# Nanobody variants against a CoA-binding domain-containing protein

The target was a CoA-binding domain-containing protein from Rhodobacterales.

Target sequence: MLENPSDAEIYDLLATPLRIALVGASLNPARASHSVGNMLAGRGHHVVGVNPGHAGTPLFGQLIVARLEDVPGPVDMVDVFRQSDALPAIVETVITQMPSVKVIWTQLDVVHEEAAARARAAGLMVIQDRCPVIEYRRLF

Starting nanobody, numbered sequentially along the chain: QLQLVESGGGLVQAGGSMRLSCAASGTIINYWIGWHRQAPGKQRELVAKIISTFPFYDDSVKGRFTISRDNTKNTVYLQMNSLKVEDTAVYYCAADRAVTDGPLYWGQGTQVTVSS

This is the structural model for those sequences.
């Protein structure tokens, strides 16, 4: 039972340029995060990939950073391409270290209801189990 | 366990067309489905992938290959036009989720041979 925002709320979110931290960034074009990140950047979003193994490498028009809290400047949305059990730590980093973040978005098959409840209690919008490629087609 | 079975491969002259099919044993609606190919002595490389109705293509095949899916048959297709000798490879269907360390499921492969 996912308590995602309404279609209107998701539309409004995606209709304006966002500063996005993409957790689980990949240089492999076969990976979902590579395709989704490039699509988001192509739509005018500012996308910074997070991947400890590839820090300093160009991707999405920015440099990959090692840790989520290392993303420069304000971040509007954290887009999560990690297994569900990674979500509690990501939520804690956002709540304690990244006060600009308003949205946590998790990808297909990434669901952690306890972490999502924690994030919502802290005032964040949480979107789970959704792919922005699909949402753009569906809503725009 | 999702099983993937490729079909449609074979021998074709350069400039010809061929359609590959990938039949899945269950629903594929929330999977990234991709076609990969491996030429002799080369690494396996992505050719095309699709999520929902949105295709993505490697630059080497863009404009020549079309990936599509039929969710009612749990089948993904690769239409290959204007084939070149360098398209010769074993073609594998693969299914992936957004966050796995690589495709969860692979087919056994189907040979495509393009003769000059």
């Amino acid at each position: 039972m996912l308590e995602n925002p309404s279609d209107a709320e998701i539309y409004d979110l995606l209709a304006t340029p966002l500063r996005i931290a993409l957790v689980g960034a990949s240089l492999n074009p076969a990976r979902a995060s590579h395709s989704v990140g490039n699509m988001l950047a192509g739509r005018g979003h500012h996308v910074v990939g997070v991947n400890p193994g590839h820090a300093g490498t160009p991707l999405f028009g920015q440099l990959i950073v090692a840790r989520l809290e290392d993303v420069p400047g304000p971040v509007d949305m954290v887009d999560v391409f990690r297994q569900s059990d990674a979500l509690p730590a990501i939520v804690e980093t956002v709540i304690t270290q990244m006060p600009s973040v308003k949205v946590i978005w998790t990808q297909l098959d990434v669901v952690h209801e306890e972490a999502a409840a924690r994030a919502r209690a802290a005032g964040l919008m949480v979107i789970q189990d959704r792919c922005p490629v699909i949402e753009y087609r569906r809503l725009f | 366990q999702l099983q993937l079975v490729e079909s449609g491969g074979g021998l074709v002259q350069a400039g010809g067309s061929m359609r590959l099919s990938c039949a899945a044993s269950g629903t594929i609606i929330n999977y990234w489905i991709g076609w990969h190919r491996q030429a002799p002595g080369k690494q396996r490389e992505l050719v095309a992938k699709i999520i929902s109705t949105f295709p993505f293509y490697d630059d080497s095949v863009k404009g020549r290959f079309t990936i599509s899916r039929d969710n009612t048959k749990n089948t993904v297709y690769l239409q290959m036009n204007s084939l070149k000798v360098e398209d010769t490879a074993v073609y594998y269907c693969a299914a992936d989720r957004a966050v796995t360390d690589g495709p969860l499921y692979w087919g056994q492969g189907t040979q495509v041979t393009v003769s000059s």

All structures and binding changes were computed predictions, not laboratory measurements.

## F54G and T100Y

In the nanobody's CDR2, F54 lay against target helix residues V133 and R137; in CDR3, the T100 backbone hydrogen-bonded to target R31. The variant was predicted to bind far worse. It had no reliable pose, and neither mutation could be singled out.

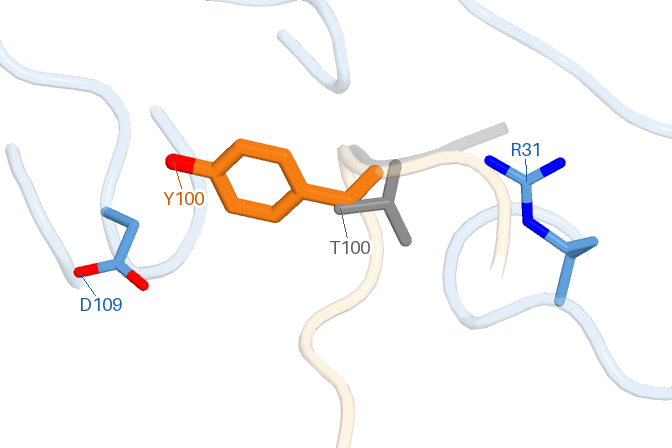
T100Y near target R31 and D109, with the old side chain gray, the new one orange and target residues blue. Throughout, dashed lines are the polar contacts of just the one model drawn; some don't hold up in repeat predictions, and the text doesn't count them.

## K49R and F56V

CDR2's K49 hydrogen-bonded to target S35 and the backbone of P29, A30 and R31, while F56 touched target S35 and V133. This pair underperformed in silico. Its placement was uncertain, leaving the cause unclear.

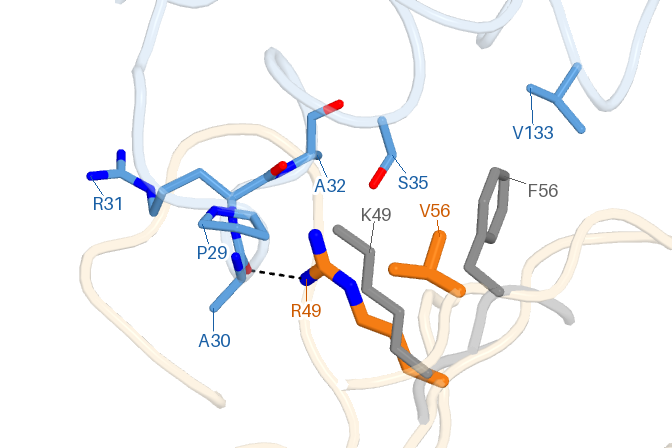
K49R and F56V with target P29, A30, R31, S35 and V133.

## I51F

I51 of CDR2 rested on target I134. Phenylalanine made a far poorer predicted binder. No dependable pose emerged, but the ring may have been too bulky for this spot.

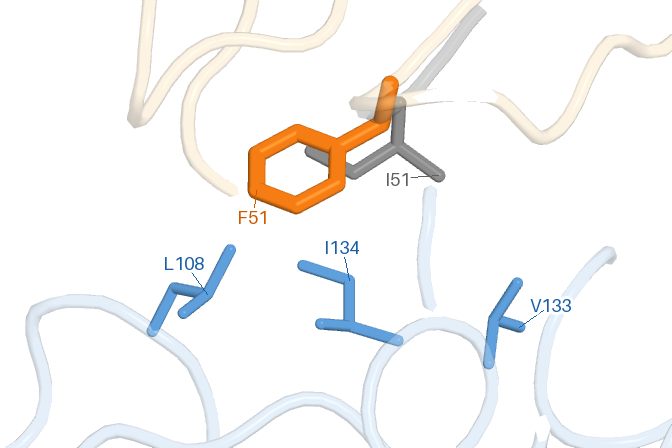
I51F laid onto the working design's pose, beside target L108, V133 and I134.

## F56D and V99L

F56 contacted target S35 and V133, and CDR3's V99 sat among target loop residues F81, R82, Q83 and V110. The mutations were predicted to weaken binding. Aspartate hydrogen-bonded to S35 but left V133, and leucine lost Q83; either loss might have mattered.

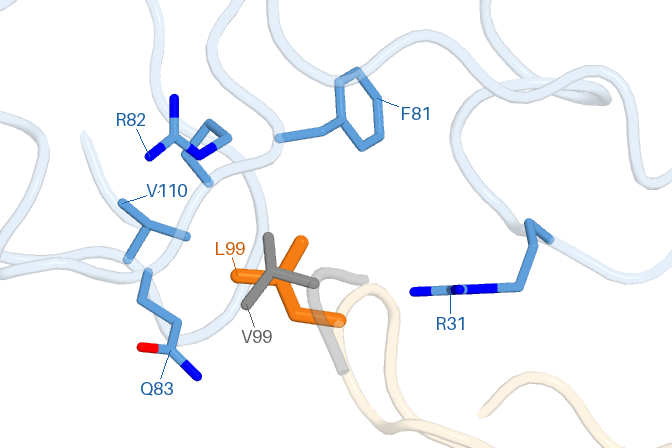
V99L among target F81, R82, Q83 and V110.

## F56G

This mutation removed the ring spanning target S35 and V133. The variant greatly underperformed in silico. It could not be placed reliably; lost packing or a more flexible backbone were plausible causes.

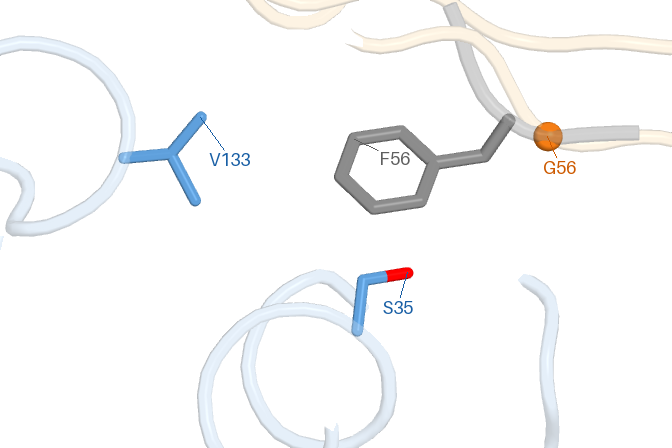
F56G beside target S35 and V133.

## W32F and S52G

CDR1's W32 covered target helix residues A32, S35 and V36, and CDR2's S52 met target I134. The result was a poorer predicted binder. Phenylalanine kept A32 but traded the others for target L108 and C131, while glycine only grazed I134. Reduced coverage of either helix may have been responsible.

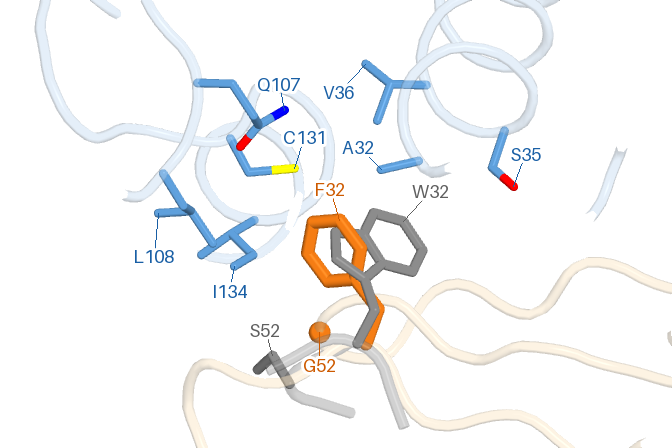
W32F and S52G with target A32, S35, V36, L108, C131 and I134.

## D96M and T100S

CDR3's D96 scarcely reached target A30 and R31, while T100 bonded to R31 through its backbone. The variant was predicted to bind far better and became the working design. Methionine packed against R31, which serine hardly touched. A nonpolar side chain may suit arginine's hydrocarbon stem, though neither mutation was tested alone here.

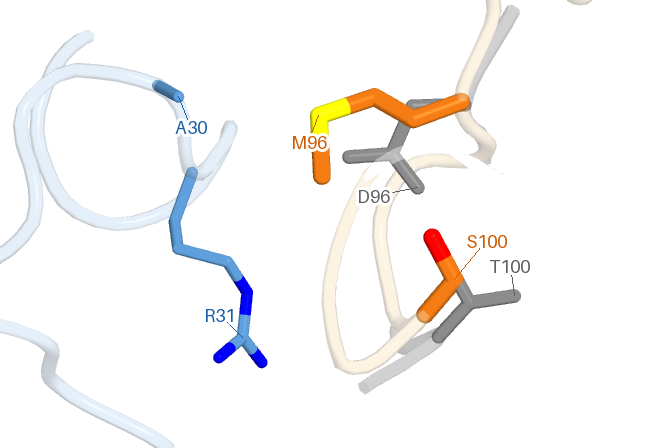
D96M and T100S beside target A30 and R31.

## K49N and V99N

K49 hydrogen-bonded to the target's P29–R31 backbone and S35; V99 touched target F81, R82 and V110. Together the mutations were predicted to weaken binding sharply. N49 lost those hydrogen bonds, probably for lack of reach, and N99 retained only V110.

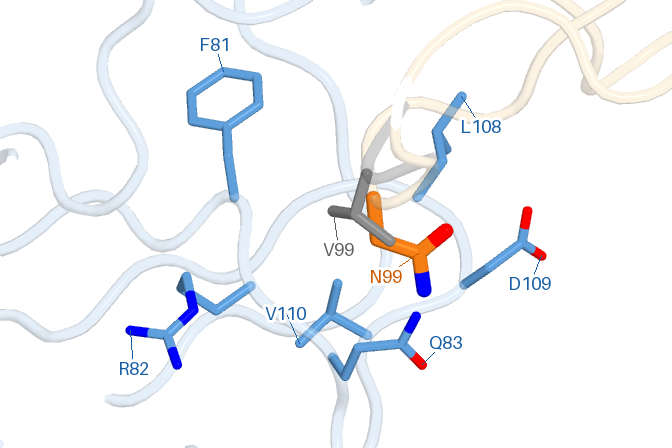
V99N near target F81, R82 and V110.

## F56L

F56 still bridged target S35 and V133. With leucine, the nanobody was predicted to bind much worse. L56 touched only S35, suggesting that hydrophobicity was insufficient without the ring's reach to V133.

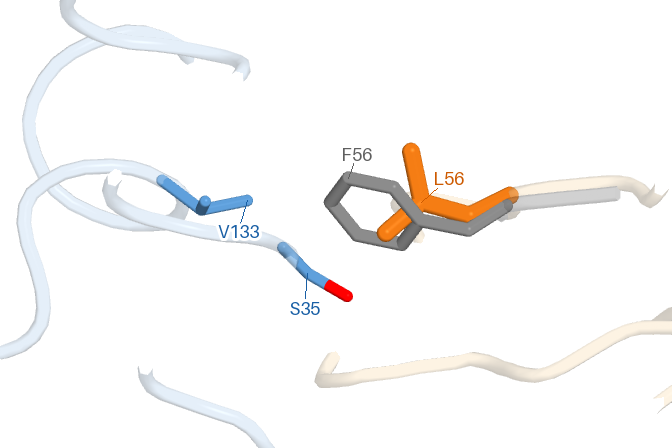
F56L beside target S35 and V133.

## T53R and V99L

CDR2's T53 hydrogen-bonded to target R137, and V99 lay against target F81, R82 and V110. The variant underperformed the working design in silico by a wide margin. Leucine added target Q83, but R53 pressed a positive charge against R137, and nanobody S52 and F56 lost target I134 and V133, respectively. Repulsion may have displaced CDR2.

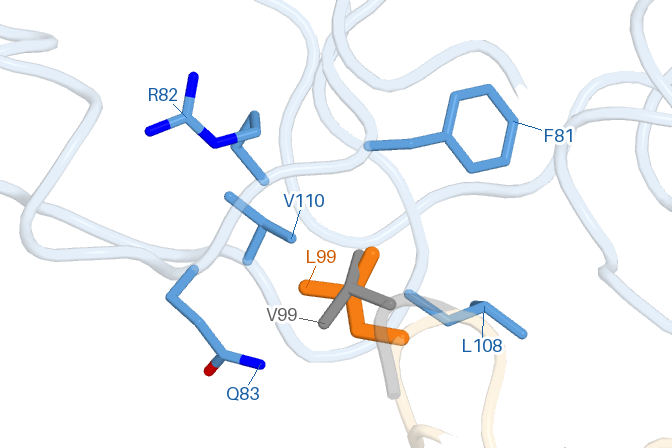
V99L with target F81, R82, Q83 and V110.

## T53R and A98S

T53 bonded to target R137, while CDR3's A98 only brushed target A32, F81, Q107 and L108. This was a much poorer predicted binder. The pose shifted, with serine against Q107 and R53 lacking a stable partner. Repulsion from R137 was again a possible cause.

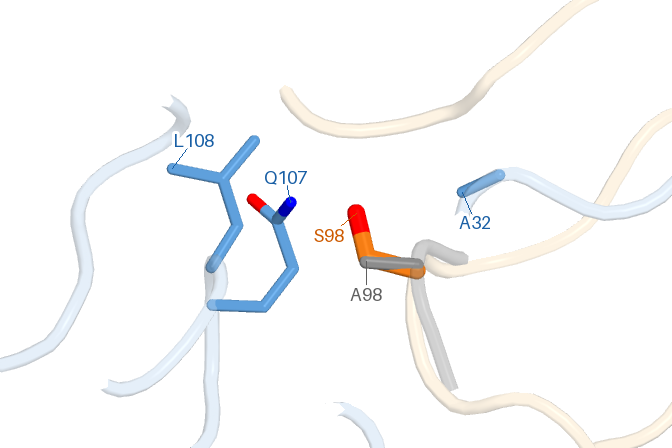
A98S near target A32, Q107 and L108.

## W32S

The nanobody's W32 lay across target A32, S35 and V36. Serine was predicted to weaken binding greatly. No trustworthy pose resulted, but so small a residue probably could not replace tryptophan's broad surface.

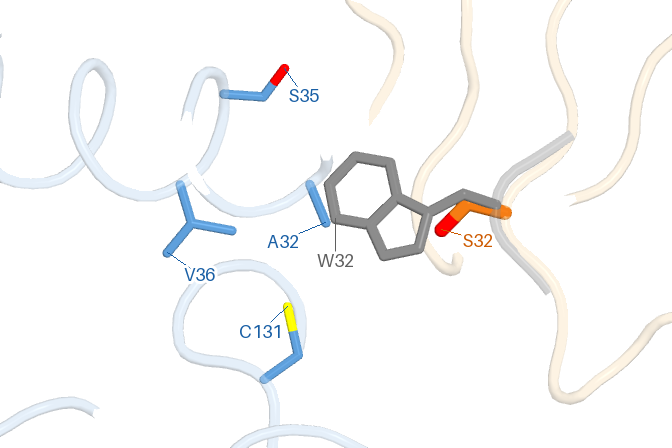
W32S laid onto the working design's pose, near target A32, S35 and V36.

## T53D and F54L

T53 hydrogen-bonded to target R137, and F54 touched target V133. The pair was predicted to bind worse. Aspartate formed a salt bridge with R137, and leucine kept V133 and added target M39. However, nanobody F56 lost V133, which perhaps outweighed these gains.

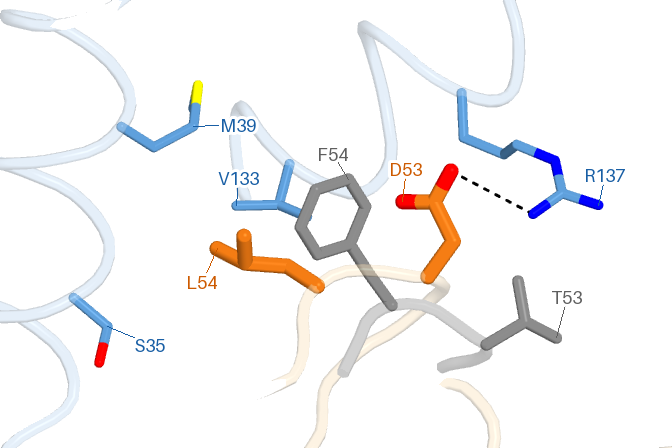
T53D and F54L with target M39, V133 and R137.

## M96L and V99A

M96 rested on target R31, and V99 on target F81, R82 and V110. The variant outperformed the working design in silico and replaced it. Leucine covered target A30 as well as R31, while alanine settled against target R82 and Q83. Elsewhere, nanobody N30 gained a hydrogen bond to target D109, and I51 moved from target I134 to L108. The two mutations may have let the loops seat more favorably.

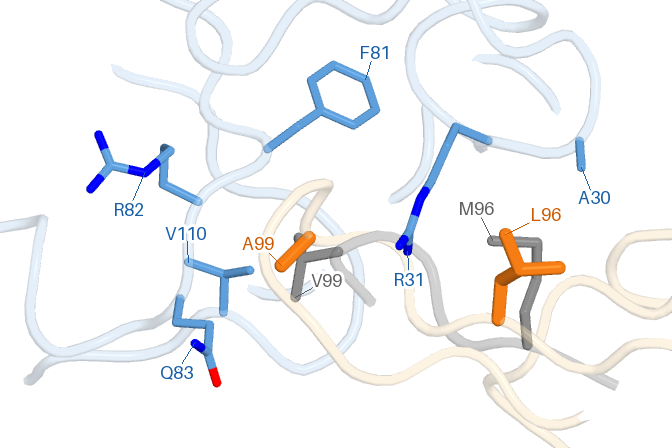
M96L and V99A with target A30, R31, F81, R82 and Q83.

## A98P and S100E

A98 made only glancing contacts, whereas S100 now hydrogen-bonded to target S33 and the backbones of G24 and F81. The variant was predicted to bind far worse. Proline met target L108; glutamate gained bonds to target S26 and R31 but lost S33. Either a stiffened loop or a large charged group in a tight site could explain the result.

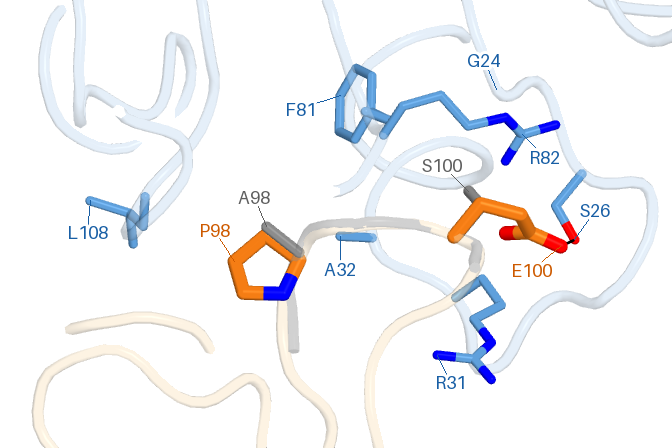
A98P and S100E with target G24, S26, R31, F81 and L108.

## S100T

S100 nestled against target G24, bonding to it, S33 and F81. Threonine gave a far poorer predicted binder. T100 bonded to target R31 and F81 but lost G24 and S33, and nanobody N30 lost target D109. The extra methyl group may have hindered seating in this background.

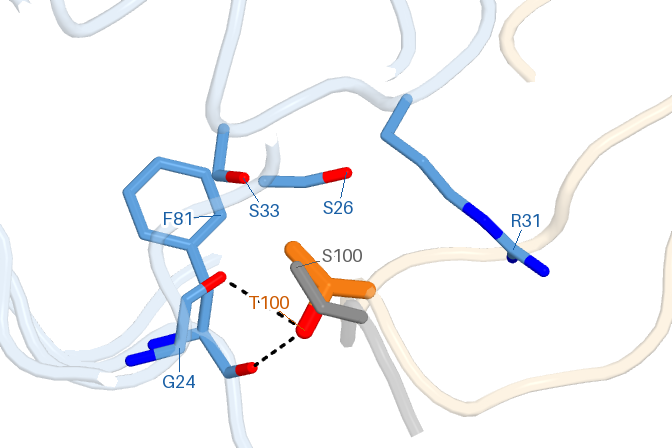
S100T among target G24, R31, S33 and F81.

## S100T and L104I

S100 bonded to target G24, S33 and F81, while CDR3's L104 skimmed target R31. The variant was predicted to bind about as well as the working design, which was retained. Isoleucine packed against R31, and this time threonine preserved serine's hydrogen bonds. L104I apparently offset the cost of threonine.

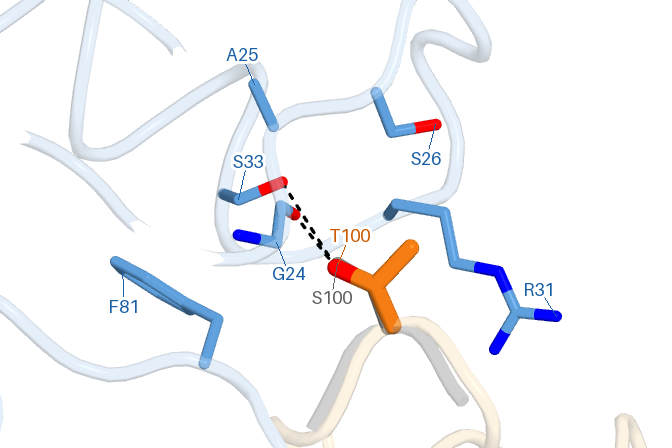
S100T among target G24, A25, R31, S33 and F81.

## L104I

L104, in marginal contact with target R31, was mutated with S100 left in place. The mutation was predicted to strengthen binding and was carried forward. I104 packed against R31, and nanobody N30 gained target L108. Branching nearer the backbone probably fitted the arginine better.

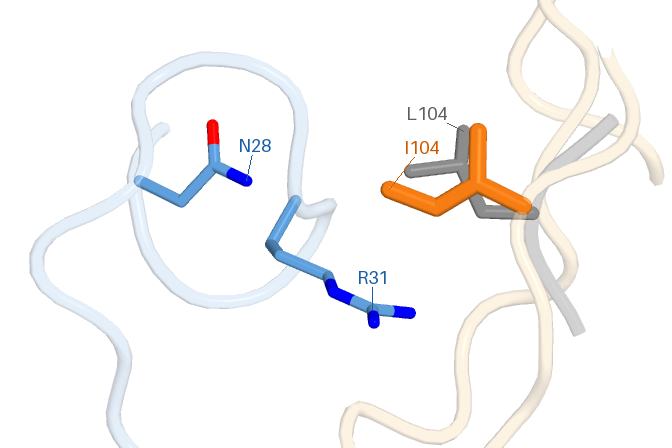
L104I beside target N28 and R31.

## D96L, V99A, T100S and L104I together

The best design carried these CDR3 mutations and was a far better predicted binder than the start, with a confidently modelled interface.

Final sequence: QLQLVESGGGLVQAGGSMRLSCAASGTIINYWIGWHRQAPGKQRELVAKIISTFPFYDDSVKGRFTISRDNTKNTVYLQMNSLKVEDTAVYYCAALRAASDGPIYWGQGTQVTVSS

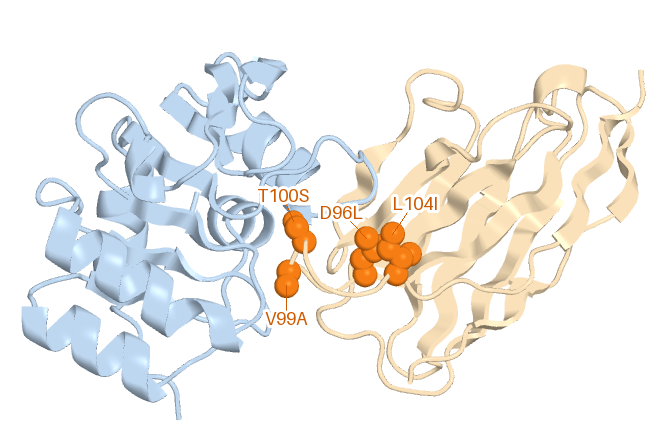
The final complex, with the target pale blue, the nanobody pale orange and side chains differing from the start as orange spheres.

## What the predictions favor

Against the target's helices, the predictions favor large aromatic residues: nanobody W32 over target A32, S35 and V36, and F56 across target S35 and V133. They also support keeping isoleucine at 51. Evidence for the long hydrogen-bond donor K49 and the aromatic F54 came only from paired mutations.

Against the target's loops, they favor hydrophobic L96 and I104 on target R31, and a small hydroxyl side chain at 100, preferably serine, for target G24 and S33. Alanine at 99 fared well alongside L96. Nanobody R97 and D101 formed modelled salt bridges with target D109 and R82, respectively, but were never varied.

The predictions argue against shrinking nanobody positions 32 or 56 and against phenylalanine at 51. Less conclusively, they disfavor bulky residues at 100 and a positive charge at 53, beside target R137.